User: What surface does this nanobody cover on its target, an EthD domain-containing protein from Actinomycetes?

Target: MPKLIGLFHRKDGLSAAEFRDYYENHHAPFAMSHFAHLFASYTRNYVDAPYADDGAPSHHDGVDVVTEIVFHDESAMHEMFAMAEQDPSLRGAIAADEAAFMNREANRILLVTDHESSAGPGPAEY

Starting nanobody: QVKLEESGGGSVQTGGSLRLTCAASGRLFFDLPVGWFRQAPGKEREFVSGISFIGRPFGYADSVKGRFTISRDNAKNTVDLQMNSLKPEDTAIYYCAAGFGLFRDTDEDDYDYWGQGTQVTVSS

Structure prediction before any mutation:
């Protein structure tokens, strides 16, 4: 199943909470309204910012969220691109919604191949 | 920053072929949509062809359909434009450009990084 990873950055002037609120309540529903039938899963992993020993923020290269999109198959992934390529209004709406809360110049998107190890049975519980 | 460089330009006769290559330095390019644009003397720069980061072409100008093929090689961090059946009207400076996000438009204002261009001259 094809998988895209988005490394996304919040727009200057937004707090982490404002960024998450927009993503969860506006952008994710917008994406689902157009593409839900193509997604096997759609996950936003918001980055916790562990503090450094001297109180300075830890570095995560400014990434605010790691977004995962798993498509049902290659055809579903290609259909998402075809829909946006063939519809200037949809392309414009996506870009405008991203610009409302993301620093699009900083964003990165990766096509990835998963490799997974088998999990153990876990610790015994009493 | 992304730095783009075009190569493969030159002079050919009508009916000839050229292969343009857009190469990037820096680690950011191979996961970006890329467009090819051209500017003929005295004309505005126009879109020629584009390719998504997944290798899916997202347009060809009507004047080049069937003659030009865009492709990318993410391992080499390059995007190529194969130009066949060249005509004098294809004479221009050819630019590659890249933008951020999954999807690009054919409008040059939607692109963030530009190469310096390579001259293609097609003689009759």
């Amino acid at each position: 199943m094809p998988k895209l990873i988005g490394l996304f950055h919040r727009k200057d002037g937004l707090s982490a909470a404002e960024f998450r609120d927009y993503y969860e309540n506006h952008h994710a529903p917008f994406a689902m309204s157009h593409f839900a039938h193509l997604f096997a899963s759609y996950t936003r992993n918001y980055v916790d910012a562990p503090y450094a020993d001297d109180g300075a923020p830890s570095h995560h290269d400014g990434v605010d969220v790691v977004t995962e999109i798993v498509f049902h198959d290659e055809s579903a992934m290609h259909e998402m691109f075809a829909m946006a390529e063939q519809d200037p209004s949809l392309r414009g709406a996506i870009a405008a919604d991203e610009a409302a809360f993301m620093n699009r110049e900083a964003n990165r998107i990766l096509l990835v191949t998963d490799h997974e190890s088998s999990a153990g049975p876990g610790p015994a519980e009493y | 920053q992304v730095k783009l460089e075009e190569s493969g330009g030159g002079s050919v006769q009508t009916g000839g072929s050229l292969r343009l290559t857009c190469a990037a330095s820096g680690r950011l390019f191979f996961d970006l949509p890329v467009g090819w644009f051209r500017q003929a003397p005295g004309k505005e720069r126009e879109f020629v062809s584009g390719i998504s980061f997944i290798g899916r072409p997202f347009g060809y100008a009507d004047s080049v359909k069937g003659r030009f093929t865009i492709s990318r090689d993410n391992a080499k961090n390059t995007v190529d434009l194969q130009m066949n059946s060249l005509k004098p009207e294809d004479t221009a400076i050819y630019y590659c450009a890249a933008g951020f996000g999954l999807f690009r438009d054919t409008d040059e204002d939607d692109y963030d990084y530009w190469g310096q261009g390579t001259q293609v001259t097609v003689s009759s």

Advisor: It covers a hydrophobic patch spanning helix and strand, around the target's Phe81 and Ile109, edged by charged Glu85, Arg91, Arg104 and Glu105. All structures and outcomes here are computed predictions, with no experimental measurement behind them. Numbering is sequential along each chain, and the starting nanobody is the first reference.

User: What does L28E/F53W/R56K/G101V do to the binder?

Advisor: Predicted affinity falls sharply. In the reference, CDR2's Phe53 nestles among the target's Leu4, Phe81, Ile109, Leu110 and Leu111, while binder Arg56 forms a salt bridge with target Glu85. The variant cannot be placed reliably. Tryptophan may be too bulky, but four swaps share the blame.

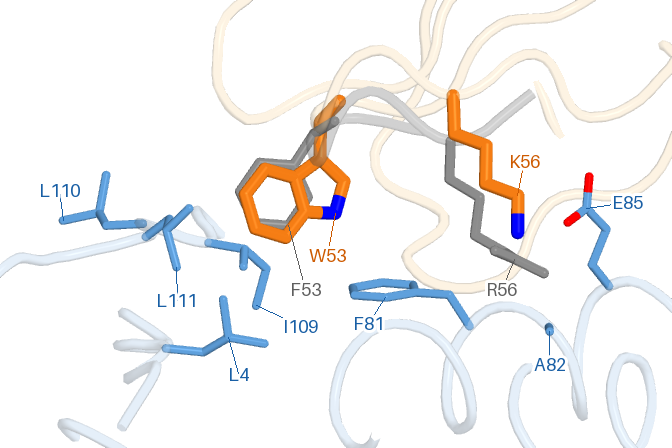
F53W and R56K near target Phe81, Glu85 and Ile109, with old side chains gray, new ones orange and target residues blue. Each close-up shows one of several predicted models, with close polar atoms joined by dashes; the discussion ignores those that don't recur across predictions.

User: And F58K?

Advisor: Predicted affinity holds about level. Phe58 rests against target Glu85, whereas lysine finds no lasting partner, and the Arg56 salt bridge disappears. New CDR1 contacts with target Glu105, Asn107 and Leu110 may compensate.

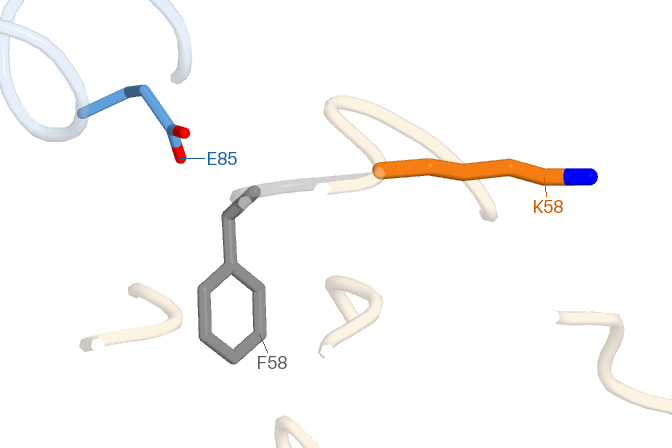
F58K beside target Glu85.

User: How does I54A/P57T fare?

Advisor: It badly underperforms in silico. Ile54 lies against target Met77 and Phe81, while binder Pro57 only grazes target Glu85. No dependable complex emerges with the swaps, perhaps because alanine covers less hydrophobic surface or because losing proline loosens CDR2.

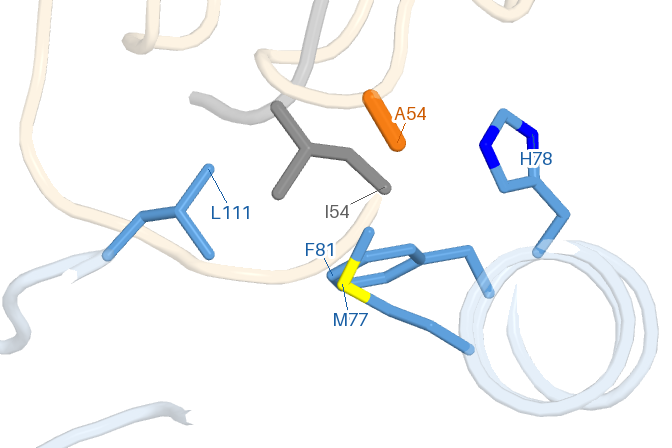
I54A with target Met77, His78, Phe81 and Leu111.

User: What about F100Y, in CDR3?

Advisor: There is no clear predicted change. Both rings lean on target Arg104 and Glu105, and the variant adds a backbone hydrogen bond to that arginine without evident benefit.

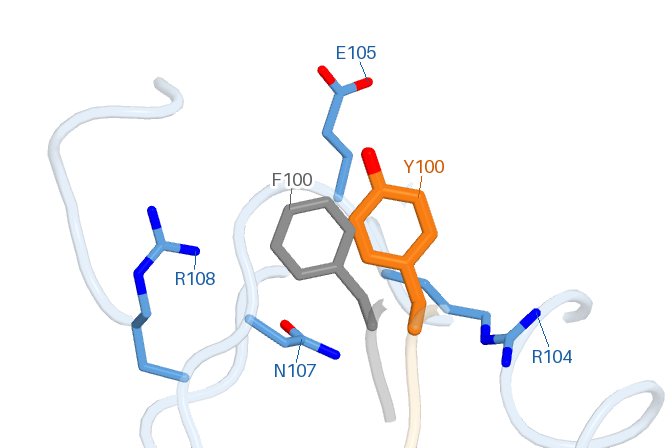
F100Y near target Arg104 and Glu105.

User: What happens with L28K/D31E/F53W/F103I?

Advisor: The predicted loss is large. The swaps alter Asp31, beside target Ile109, and two central aromatics: Phe53, and Phe103, which sits among target Met80, Phe81, Ala84, Arg91 and Ile94. Reshaping both could spoil the fit, but the variant's placement is too uncertain to tell.

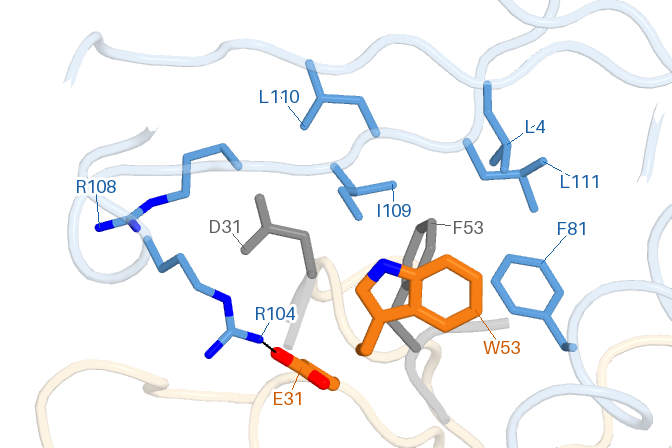
F53W and D31E around target Phe81, Arg108 and Ile109.

User: And G101E?

Advisor: It performs much like the reference in silico. Glycine only brushes target Ile109, while glutamate reaches target Ala95 and forms a salt bridge with target Arg104. Binder Ser52 loses contact with target Phe81, however, and the cost of stripping water from a charge may also offset the pairing.

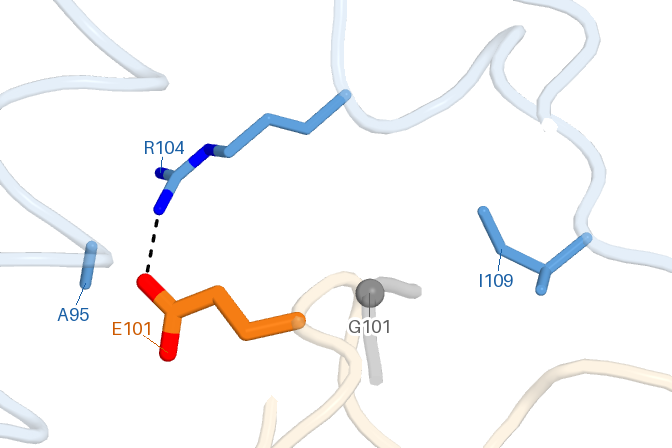
G101E with target Ala95, Arg104 and Ile109.

User: What does I54D do?

Advisor: Predicted affinity falls steeply, leaving no credible binding arrangement. This single swap puts a carboxylate where isoleucine meets target Met77 and Phe81, neighbours that probably offer a charge nothing in exchange for its water.

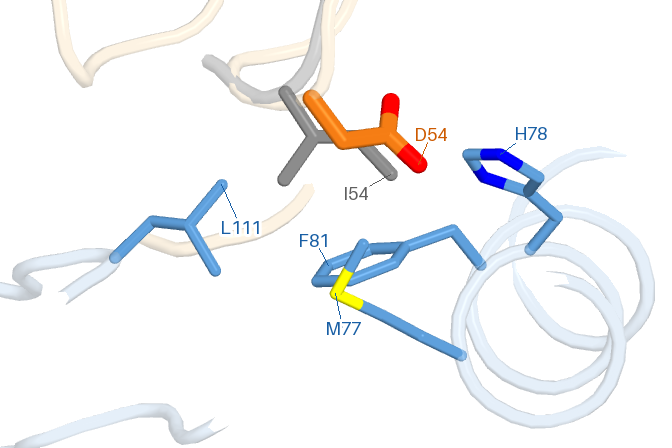
I54D near target Met77 and Phe81.

User: How about F103V/Y113F?

Advisor: This variant underperforms in silico, and its position on the target is unresolved. Valine is probably too short to fill Phe103's place among the target's helices, and phenylalanine lacks the hydroxyl Tyr113 can offer in its hydrogen bond to target Glu105. Either could matter.

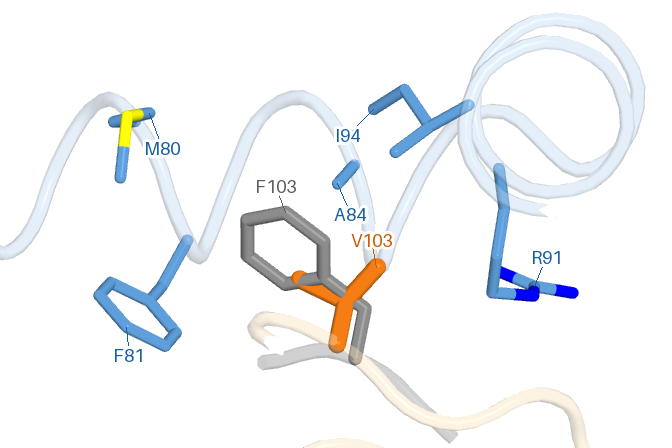
F103V among target Met80, Phe81, Ala84, Arg91 and Ile94.

User: And F100V?

Advisor: Predicted affinity is essentially unchanged. Valine still touches target Arg104 and Glu105, with a backbone hydrogen bond to the former, so a ring seems unnecessary. CDR1 gains contacts with target Arg108 and Leu110, to no net effect.

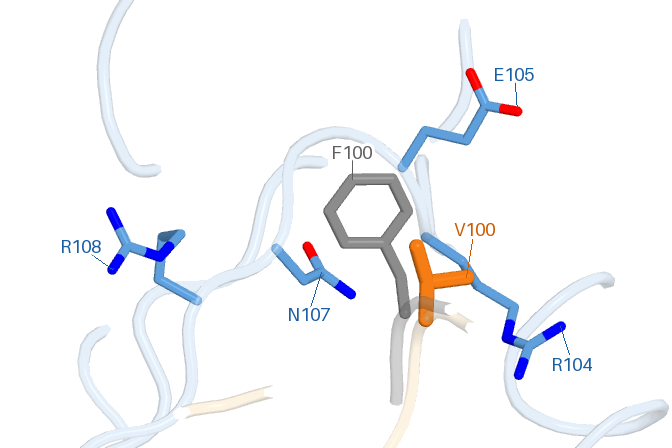
F100V near target Arg104 and Glu105.

User: What comes of S52N?

Advisor: Predicted affinity rises, and this variant becomes the reference. Asparagine keeps serine's contact with target Phe81 and hydrogen-bonds to target Glu85, plausibly thanks to its longer reach. Binder Arg56 gives up its salt bridge to that glutamate, and Ile54 now also meets target His78.

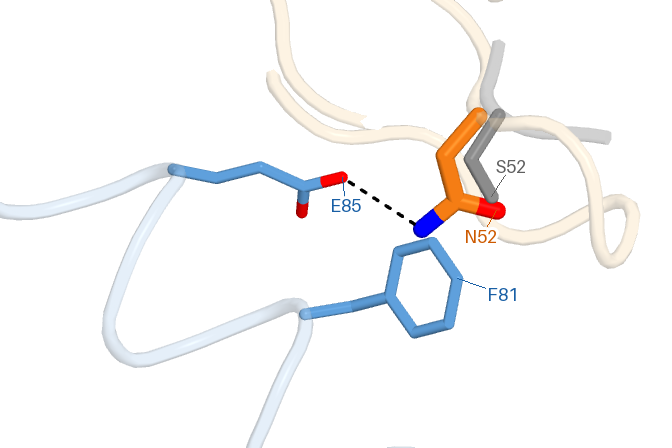
S52N with target Phe81 and Glu85.

User: From there, what about I54L/R56T?

Advisor: It brings a predicted gain, and both swaps carry forward. Leucine touches target Met77, His78 and Phe81 as isoleucine does, while threonine only skims His78, losing arginine's hydrogen bond to it. Binder Leu28 gains a backbone hydrogen bond to target Arg108. Leucine may fit more comfortably, but neither swap is isolated.

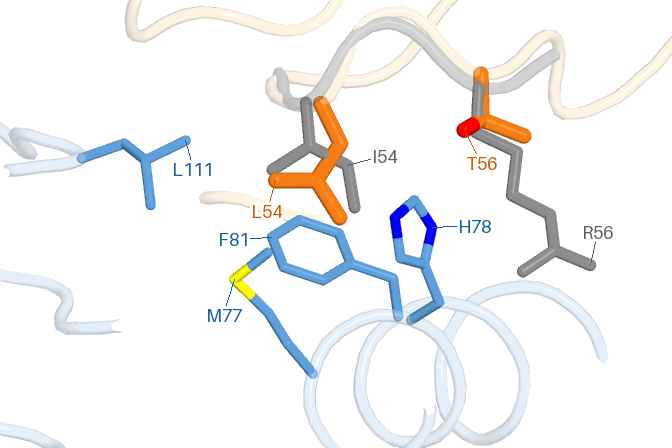
I54L and R56T near target Met77, His78 and Phe81.

User: And F53M?

Advisor: It outperforms the reference in silico and replaces it. Methionine retains the ring's contacts with target Phe81 and Ile109 but drops Leu4 and Leu111. Binder Thr56 now hydrogen-bonds to target His78, and binder Arg27 to the backbone of target Asn107. A flexible side chain may let the surrounding loops settle better.

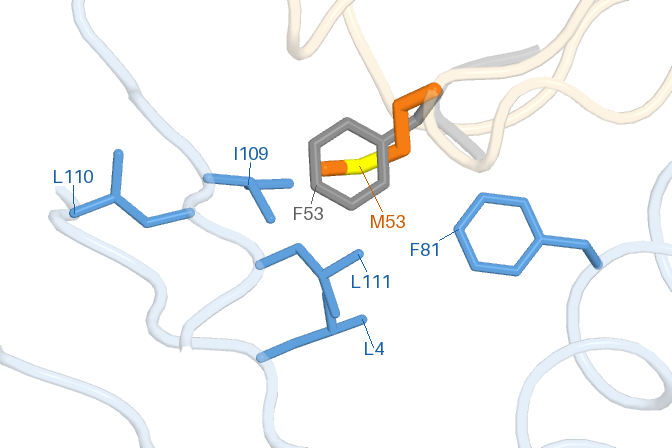
F53M among target Leu4, Phe81, Ile109 and Leu111.

User: How does F100L/R104F do?

Advisor: Predicted affinity falls. Leucine preserves Phe100's contacts. Replacing the binder's Arg104 removes a positive charge near the target's own Arg104 and adds a backbone hydrogen bond to target Arg91. That looks helpful, so apart from Thr56 losing its bond to target His78, the contacts explain little.

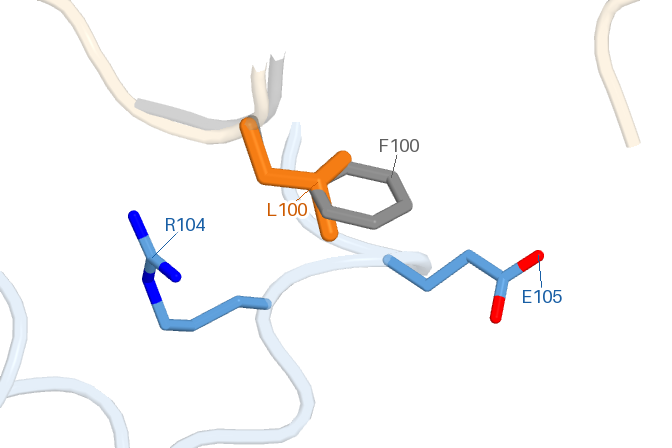
F100L beside target Arg104 and Glu105.

User: And F100L alone?

Advisor: It is neutral in silico, with the same contacts to target Arg104 and Glu105, and the reference stays. This points to R104F as the likely source of the preceding loss.

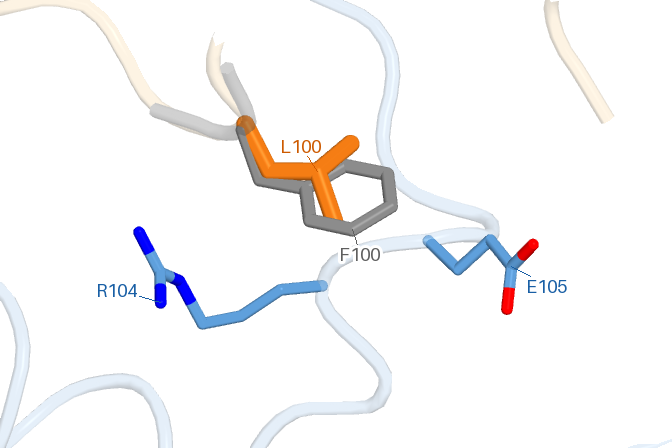
F100L with target Arg104 and Glu105.

User: What about F30Y, in CDR1?

Advisor: Predicted affinity hardly moves. Phenylalanine lies against target Arg108 and Leu110, while tyrosine keeps only Leu110, and its hydroxyl finds no steady partner on the target.

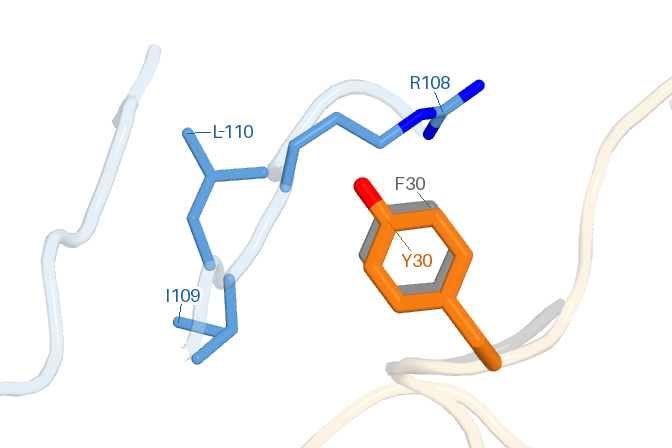
F30Y along target Arg108, Ile109 and Leu110.

User: What does L54P do?

Advisor: The result is a predicted loss. Proline still meets target Met77 and Phe81 but not His78. Binder Met53 also parts from target Phe81, and binder Arg27 loses its bond to target Asn107, suggesting that proline's constrained backbone shifts the fit.

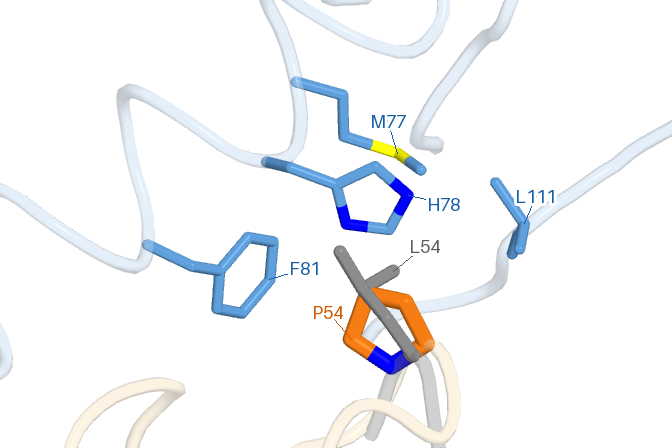
L54P near target Met77, His78 and Phe81.

User: And F29I/F100L/E108P/D109N?

Advisor: Predicted affinity rises, making this the new reference. Leu100 keeps the backbone hydrogen bond to target Arg104 but now rests only against target Glu105. Binder positions 29, 108 and 109 make no persistent target contact before or after. Since F100L alone is neutral, those swaps probably contribute, perhaps through loop shape or reduced negative charge, though the contacts do not show how.

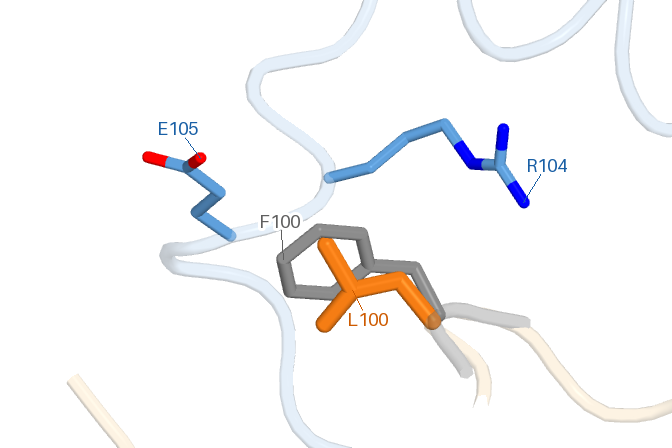
F100L next to target Arg104 and Glu105.

User: How does D31N/L100Y fare?

Advisor: It underperforms in silico. Asparagine keeps Asp31's hydrogen bond to the backbone of target Ile109 but loses the salt bridge with target Arg108, and binder Leu28 and Phe30 lose their hold on that strand. Tyr100 touches target Arg104 without leucine's backbone hydrogen bond. Tyrosine is tolerated there in an earlier variant, so the missing charge is the likelier cause, though unproven.

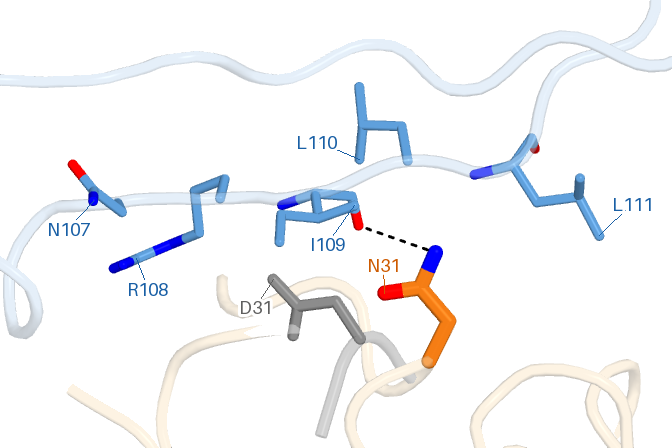
D31N along target Arg108, Ile109 and Leu110.

User: Which design comes out best overall?

Advisor: The one carrying F29I/S52N/F53M/I54L/R56T/F100L/E108P/D109N, which shows a large predicted gain over the start and a confidently modelled interface.

Final nanobody: QVKLEESGGGSVQTGGSLRLTCAASGRLIFDLPVGWFRQAPGKEREFVSGINMLGTPFGYADSVKGRFTISRDNAKNTVDLQMNSLKPEDTAIYYCAAGLGLFRDTDPNDYDYWGQGTQVTVSS

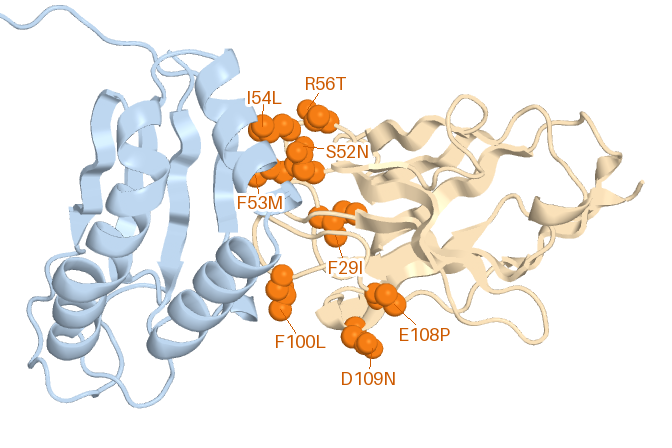
The final complex, with the target pale blue, the binder pale orange and side chains that differ from the start as orange spheres.

User: So what does this target want from a binder?

Advisor: The predictions favor a hydrophobic centre around target Phe81: flexible Met53 and aliphatic Leu54 from CDR2, with Leu102 and aromatic Phe103 from CDR3. Around it they favor matched polar partners, with binder Asn52 meeting target Glu85, Thr56 meeting target His78, Asp31 meeting target Arg108, and Asp105 meeting target Arg91. Binder position 100 accepts aromatic or aliphatic side chains.

They disfavor aspartate or proline at binder position 54 and, by inference, phenylalanine at 104. Tryptophan at 53, alanine at 54, smaller side chains at 103 and an uncharged residue at 31 also warrant caution, although each appears only alongside other swaps.